Interviewer: The target is a NIPSNAP domain-containing protein from Pseudomonadota.

Target sequence: MIHQLRIYEIFEHNKAAFHVRFRDHAARIMRTRYGFRIVAMWESRFGEQTEFVYVLEWPDEAAKTAGWAAFMADAEWTEIKRVTHAEHGLMVGQIEDRLLTPVDYSPVAGRSLLALDR

Starting minibinder: MSLEELLARERALKLRILREALEEAGYSEAERASILRQAEAQEDREERAFLTSEEYSPEMKAEYARSYGGEDGEASARSQVRSFLRSVPR

Here is the predicted structure of the unmutated complex.
């Protein structure tokens, strides 16, 4: 079991549209079509930068790689990105992405969201 | 035309549309100057991020670049300016 940390730069002037897009489209498509397991999602301020932070859970790196390839190729998601970019401009700036191995004393160690998501 | 040159043209178009919209809405010269400086800074951030974006493949970036020069590009620029203006306090 591995985790993946994602940190998006988002922009104050259009973050409301970002949240609508992520909540109603990205997270839905991720979870319902491609088996993404979202552990948690946050908004954060880091200096003057506003960030959207989330953690994914995967059984292994092969599942992560396959899931992301499929999600990024999704035709509905691709069209939603195009339409919302045309209306609001860029909503996601820089992206940080890190592979995480849970330590055994972590509250998430030994608990699988896959088992809880039944 | 390079992707950077096309983005610079889009930036100029959006700032022109914004300036005109602020004048029509009756903002003072001081208010317009301040809002335009904010918009310029935001455009610079977005341009840097788009050029390096992992969210858009090289193929998608090229497709967006080709579309910026057409009628869809102007309509998009106007829509983006309207979106930005909704975020600005009056």
């Amino acid at each position: 079991m591995i985790h993946q940390l994602r940190i998006y730069e988002i922009f104050e002037h259009n973050k409301a549209a970002f949240h609508v897009r992520f909540r109603d489209h990205a997270a839905r498509i991720m979870r319902t079509r491609y088996g993404f397991r979202i552990v948690a999602m946050w908004e954060s301020r880091f200096g003057e930068q506003t960030e959207f932070v989330y953690v994914l859970e995967w059984p292994d790196e092969a599942a992560k790689t396959a899931g992301w390839a499929a999600f990024m190729a999704d035709a509905e998601w691709t069209e939603i990105k195009r339409v919302t970019h045309a209306e609001h401009g860029l909503m996601v700036g820089q992206i940080e992405d890190r592979l995480l191995t849970p330590v055994d004393y972590s509250p998430v160690a030994g608990r699988s969201l896959l088992a809880l998501d039944r | 035309m390079s992707l950077e040159e096309l983005l610079a043209r889009e930036r100029a178009l959006k700032l022109r549309i914004l300036r005109e919209a602020l004048e029509e809405a009756g903002y003072s010269e001081a208010e317009r100057a301040s809002i335009l400086r904010q918009a310029e800074a935001q455009e610079d951030r977005e341009e840097r991020a788009f050029l390096t974006s992992e969210e858009y493949s090289p193929e998608m970036k090229a497709e967006y670049a080709r579309s910026y020069g057409g009628e869809d590009g102007e309509a998009s620029a106007r829509s983006q300016v309207r979106s930005f203006l909704r975020s600005v306090p009056r």

Designer: All structures and binding changes here are computer predictions, not laboratory measurements.

Interviewer: Can the p.Arg48His/p.Tyr56Phe/p.Ser87Ile mutant out-bind the starting design?

Designer: No, it is predicted to fall short. The binder's loop residue Tyr56 hydrogen-bonds to target His85 and rests against target Leu90. Phenylalanine, lacking the hydroxyl, meets target Lys81 instead, and binder Glu55 loses its salt bridge to target Arg21. His48 stays marginal and Ile87 keeps touching target His13, so the loop is the likeliest cause.

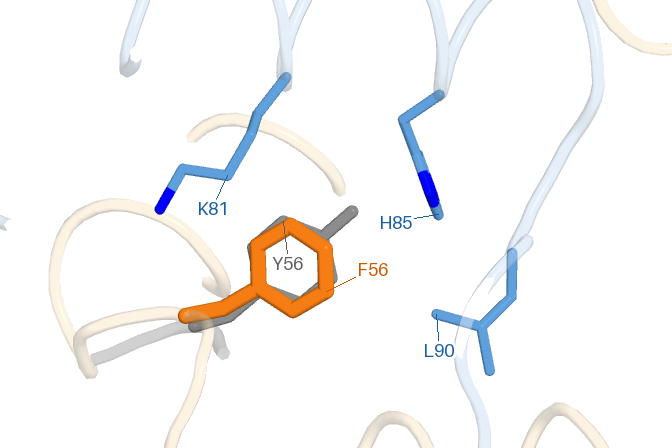
Binder p.Tyr56Phe, with the old side chain gray, the new one orange, and target Lys81, His85 and Leu90 blue. Each close-up shows one of several predicted models, with close polar atoms joined by dashes; the description keeps to bonds found in a majority of the models.

Interviewer: If the binder carried p.Thr52Met/p.Tyr56Gln/p.Ser79Asp, would binding get stronger?

Designer: No, predicted binding would weaken greatly, with no reliable pose to inspect. Losing the Tyr56 ring may hurt, as may placing Asp79 beside the target's acidic Glu87.

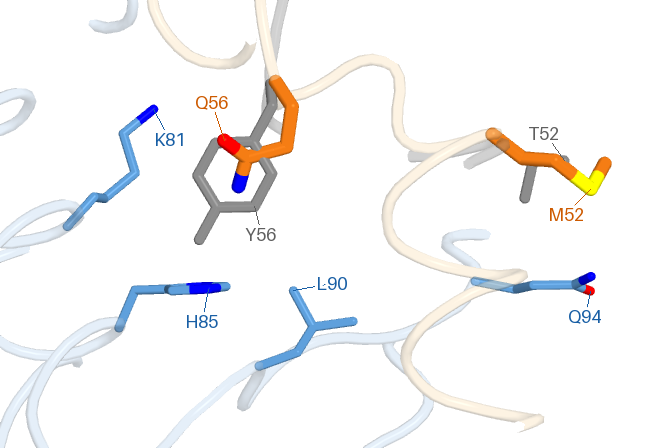
Binder p.Tyr56Gln and p.Thr52Met, with target Lys81, His85, Leu90 and Gln94.

Interviewer: Is p.Arg86Asn an improvement over the running best?

Designer: No, it is modelled as on par. In binder helix 4, Arg86 only grazes target His88 and asparagine makes no lasting contact, so little seems to depend on it.

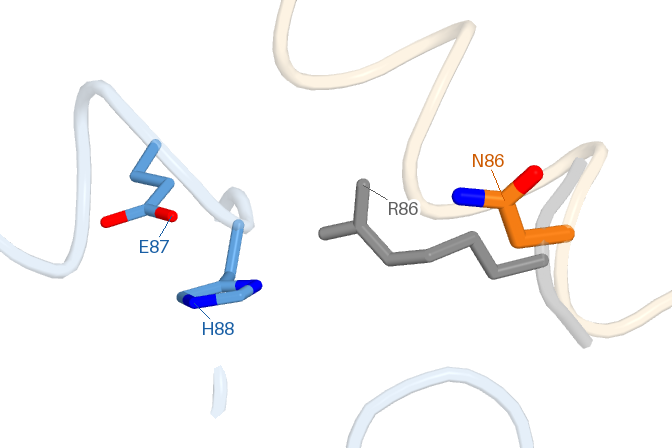
Binder p.Arg86Asn, with target Glu87 and His88.

Interviewer: Will p.Ser83Arg let the binder engage more strongly?

Designer: No, far less strongly in the prediction. The long arginine reaches target His13 and Asn14 and hydrogen-bonds to target His88. But its helix 4 neighbours Ser76 and Ser79 lose contacts with target Ala86 and Glu87, suggesting that the bulk unseats the helix.

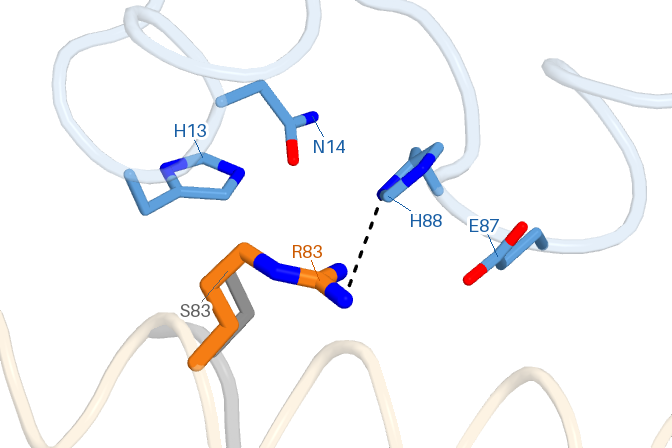
Binder p.Ser83Arg, with the old binder laid onto the new pose, beside target His13, Asn14, Glu87 and His88.

Interviewer: Can p.Gln80Tyr out-bind the running best?

Designer: No, its computed binding falls short. Gln80, in binder helix 4, hydrogen-bonds to the target's His85 backbone and nestles against its His88 and Gly89. Tyrosine trades all that for contact with target His13, perhaps because the ring cannot fit the same space.

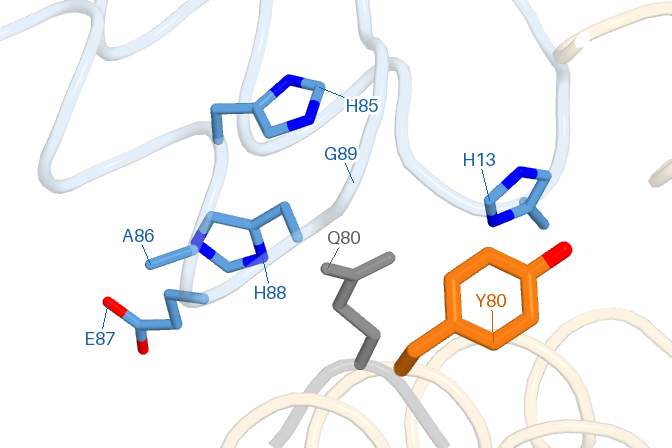
Binder p.Gln80Tyr, with target His13, His85, His88 and Gly89.

Interviewer: Would binding get stronger with p.Tyr56Arg?

Designer: No, it is expected to weaken sharply, and no dependable pose emerges. This mutant isolates position 56, and suggests that a flexible, charged chain cannot replace the tyrosine against target His85 and Leu90.

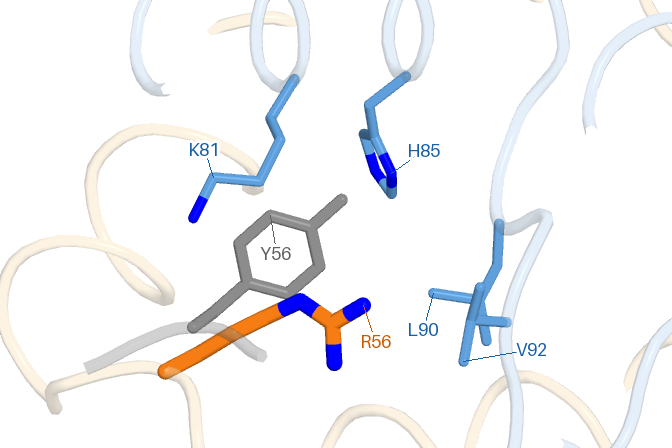
Binder p.Tyr56Arg, with target Lys81, His85, Leu90 and Val92.

Interviewer: Is p.Tyr64Gln an improvement?

Designer: No, it is predicted to be on par. In binder helix 3, glutamine keeps the contact with target His85 but loses target Arg82. Binder Tyr68 gains a hydrogen bond to that histidine, which may compensate.

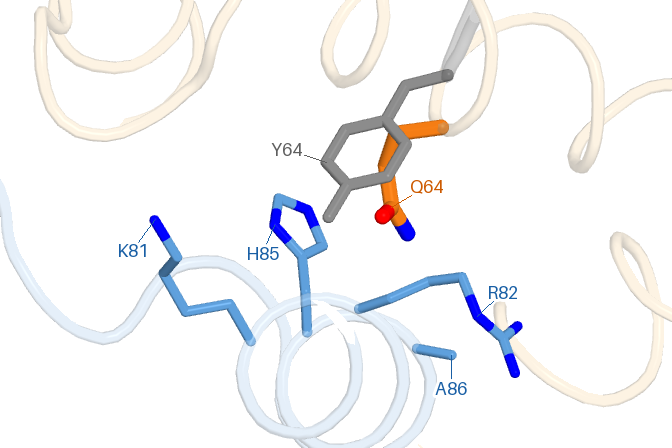
Binder p.Tyr64Gln, with target Arg82 and His85.

Interviewer: Will p.Phe50Glu make the binder engage more strongly?

Designer: No, less strongly, as modelled. Phe50, in binder helix 2, lies against target His85 and Leu90. Glutamate hydrogen-bonds to that histidine while binder Tyr56 loses its own bond to it. The acid may compete with the tyrosine, and it is a poor partner for leucine.

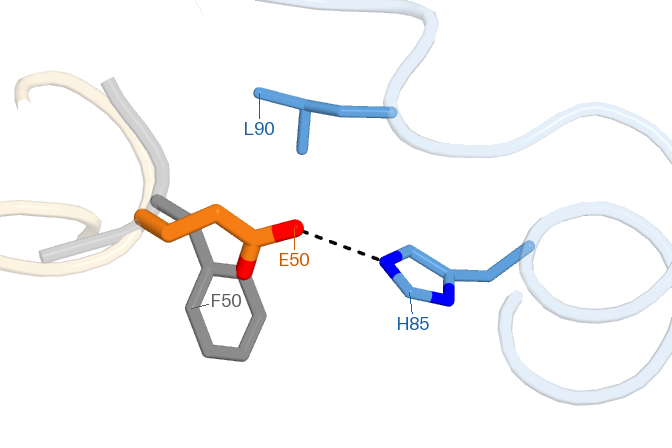
Binder p.Phe50Glu, with target His85 and Leu90.

Interviewer: Can p.Gln80Glu out-bind the running best?

Designer: No, it is predicted to fall far short. Glutamate has nearly the same shape and still touches target His88 and Gly89, but the bond to the target's His85 backbone disappears. A backbone carbonyl needs a hydrogen donor, which an amide supplies and a carboxylate cannot, and that probably explains the loss.

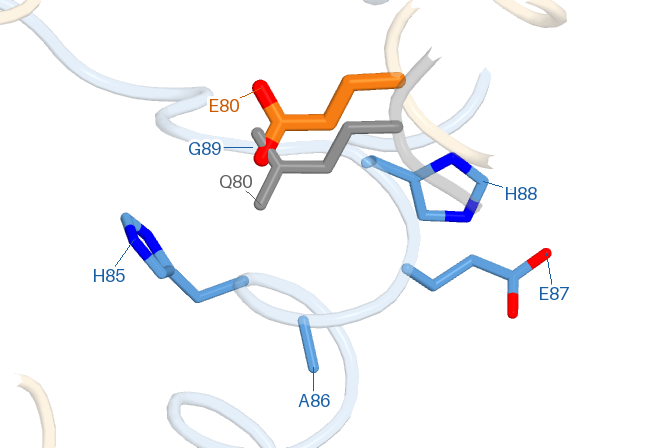
Binder p.Gln80Glu, with target His85, His88 and Gly89.

Interviewer: If the binder carried p.Glu54Trp, would binding strengthen?

Designer: No, computed binding would weaken instead. This loop position skims target Met72 and Ile95 before, and target Arg6 and Met72 after. Such faint contacts do not explain the decline.

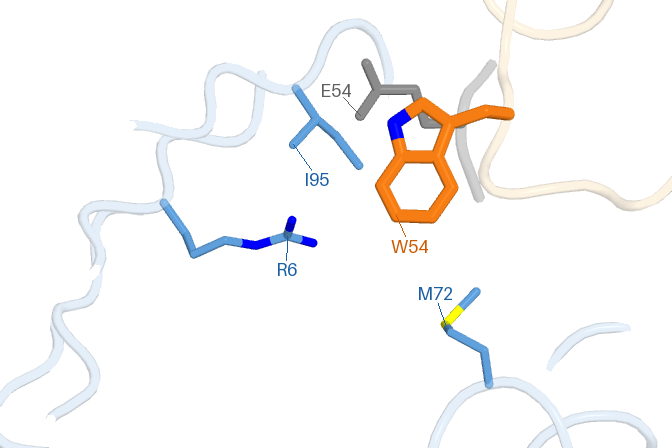
Binder p.Glu54Trp, with target Arg6, Met72 and Ile95.

Interviewer: Is p.Met60Glu an improvement?

Designer: Yes, a predicted improvement, and it becomes the running best. In binder helix 3, glutamate keeps methionine's contact with target Thr78 and adds a salt bridge to target Lys81, which binder Tyr56 now also touches. Pairing that positive charge is the likely benefit.

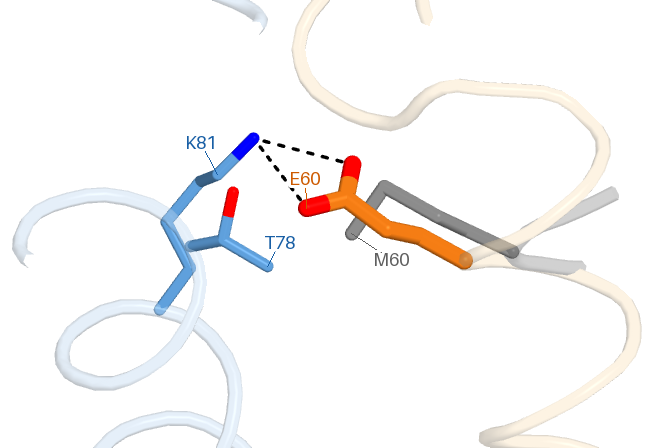
Binder p.Met60Glu, with target Thr78 and Lys81.

Interviewer: Will p.Glu46Pro/p.Ala49Met/p.Glu55Trp let that design engage more strongly?

Designer: No, far less strongly by prediction, and its placement is uncertain. Proline may distort binder helix 2 where Glu46 bonds to target His13, and tryptophan cannot reproduce Glu55's salt bridge to target Arg21. Neither effect can be separated from that of Met49.

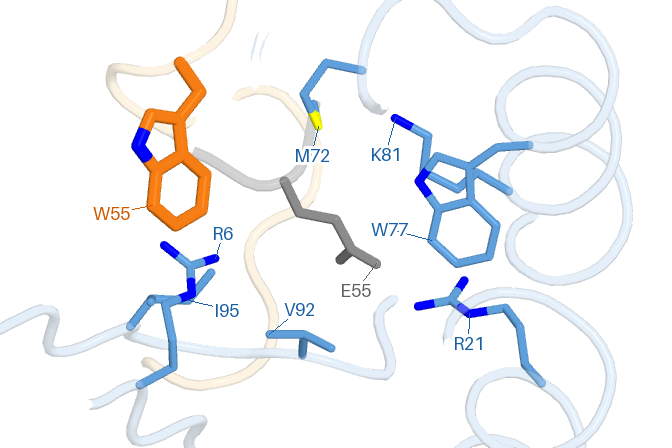
Binder p.Glu55Trp, laid onto the earlier design's pose, with target Arg21, Trp77, Lys81 and Val92.

Interviewer: Can p.Gln38Ala/p.Gly73Ala/p.Ser76Ile out-bind the running best?

Designer: Yes, the prediction says it can, and all three carry forward. Ile76 gives up serine's hydrogen bond to the target's Ala86 backbone but offers that alanine a nonpolar partner. Neither new binder alanine makes steady contact, though both may stabilize their helices. Binder Glu60 also gains a hydrogen bond to target Thr78, and binder Glu54 is no longer near the like-charged target Asp97. No single substitution can take the credit.

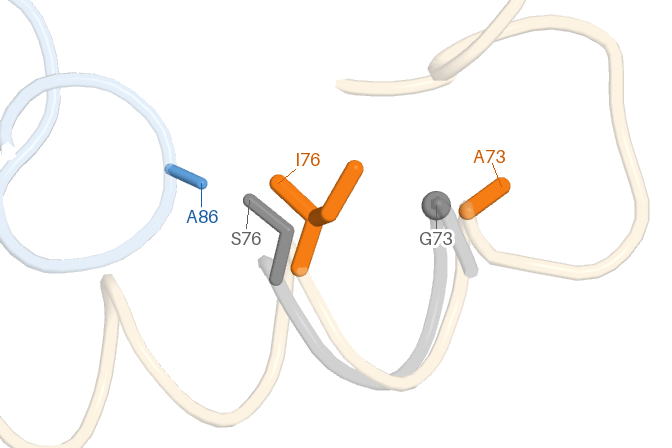
Binder p.Ser76Ile and p.Gly73Ala, with target Ala86.

Interviewer: Would binding get stronger with p.Glu46Met/p.Glu63Asp/p.Ile76Ser?

Designer: No, it is expected to weaken. Met46 still touches target Phe11 and Leu90 but loses the hydrogen bond to target His13. Asp63 drops a faint contact with target Arg82, and Ser76 regains its bond to target Ala86. Losing either Glu46 or the isoleucine could be responsible.

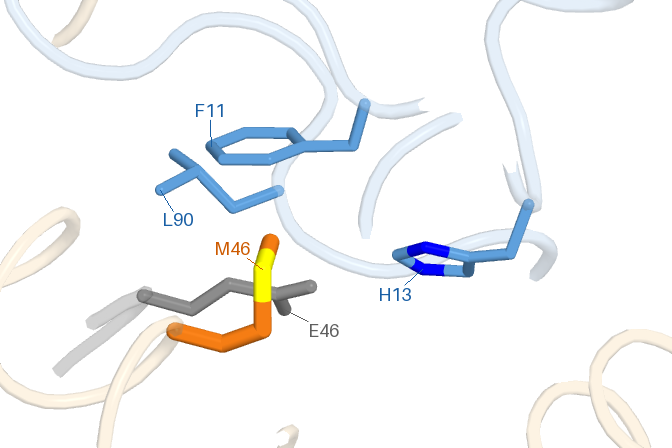
Binder p.Glu46Met, with target Phe11, His13 and Leu90.

Interviewer: Is p.Glu54Asp/p.Glu60Asp/p.Glu63Tyr an improvement?

Designer: No, it is a large predicted step backward. The shorter Asp60 keeps the salt bridge to target Lys81 but no longer reaches target Thr78, and binder Arg45 leaves target Phe11. Asp54 stays peripheral, while Tyr63 gains a hydrogen bond to target Arg82. Length at position 60 may matter, but it is not isolated here.

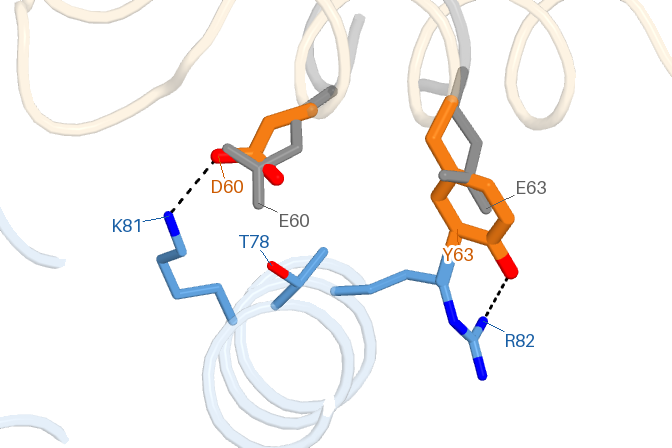
Binder p.Glu60Asp and p.Glu63Tyr, with target Thr78, Lys81 and Arg82.

Interviewer: Will p.Ala49Tyr/p.Glu60Ile/p.Ser87Gly let the binder engage more strongly?

Designer: No, less strongly in the model. Tyr49 adds a hydrogen bond to the target's Gly93 backbone, but Ile60 cannot pair with target Lys81 and Gly87 hardly reaches target His13. Binder Glu46 and Glu55 also lose their bonds to target His13 and Arg21. Together, these losses seem to outweigh the gain.

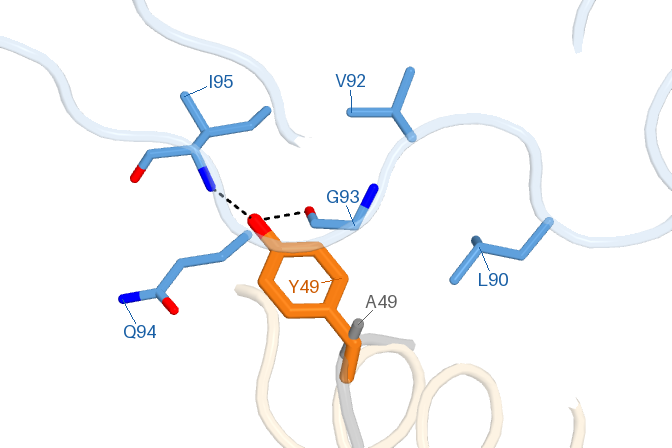
Binder p.Ala49Tyr, with target Leu90 and Gly93.

Interviewer: Can p.Gln42Glu/p.Arg45Asn/p.Phe84Gln out-bind the running best?

Designer: No, its modelled binding falls short. Glu42 gains a hydrogen bond to target His13, which Gln84 still touches. However, binder positions 42 and 45 both largely withdraw from target Phe11, and uncovering that ring is a plausible cost.

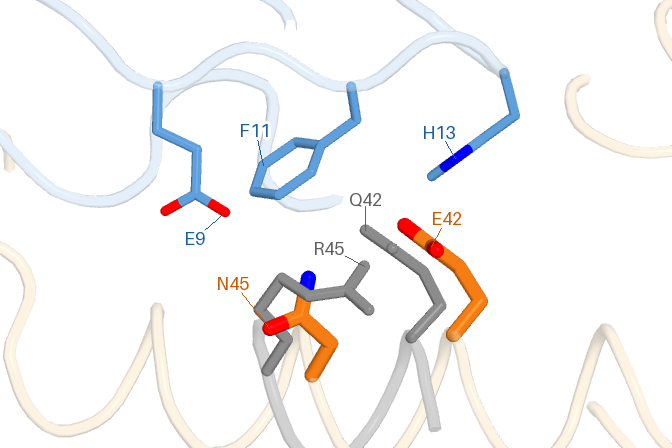
Binder p.Gln42Glu and p.Arg45Asn, with target Glu9, Phe11 and His13.

Interviewer: If the binder carried p.Glu10Asn, would binding get stronger?

Designer: Yes, it is predicted to get stronger, and the substitution is kept. Neither side chain, in binder helix 1, steadily contacts the target. Binder Glu46, Ala49 and Glu60 even lose contacts with target Leu90, Gly93 and Thr78, respectively, so the contacts do not explain the gain.

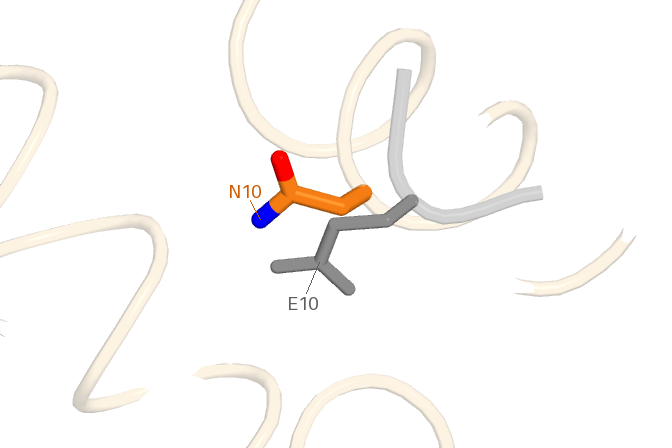
Binder p.Glu10Asn, with no target residue close enough to draw.

Interviewer: Which design is best overall?

Designer: The one carrying p.Glu10Asn/p.Gln38Ala/p.Met60Glu/p.Gly73Ala/p.Ser76Ile. Its predicted binding is far better than the starting design's, and its interface is modelled with confidence.

Final sequence: MSLEELLARNRALKLRILREALEEAGYSEAERASILRAAEAQEDREERAFLTSEEYSPEEKAEYARSYGGEDAEAIARSQVRSFLRSVPR

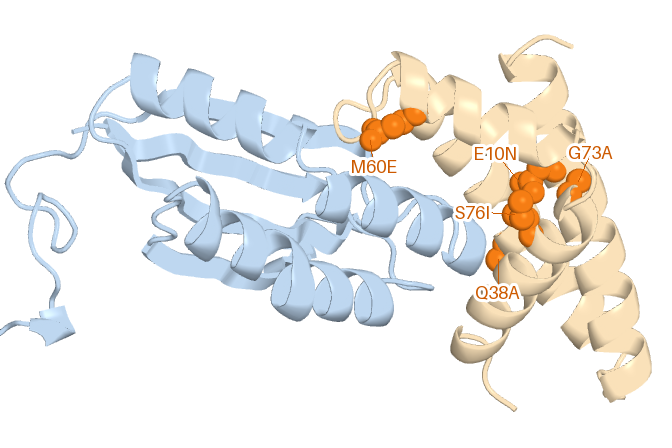
The final complex, with the target pale blue, the binder pale orange and the side chains that differ from the start as orange spheres.

Interviewer: What does this target want from a binder?

Designer: The predictions favor a close fit around target His85 and Leu90, with phenylalanine at binder position 50, tyrosine at 56 and a hydrogen-donating glutamine at 80. They favor glutamate at 60 to pair with target Lys81, and a small residue at 83 beside target His88.

With less certainty, because these positions change only in groups, they favor binder Glu55 opposite target Arg21, Ile76 against target Ala86, and Gln42, Arg45 and Glu46 around target Phe11 and His13. Binder positions 64 and 86 tolerate the amides tried.

The predictions argue against acids at 50 or 80, tyrosine at 80, arginine at 56 or 83, and tryptophan at 54. More broadly, they favor adding a contact that leaves its neighbours intact over one that displaces existing hydrogen bonds and salt bridges.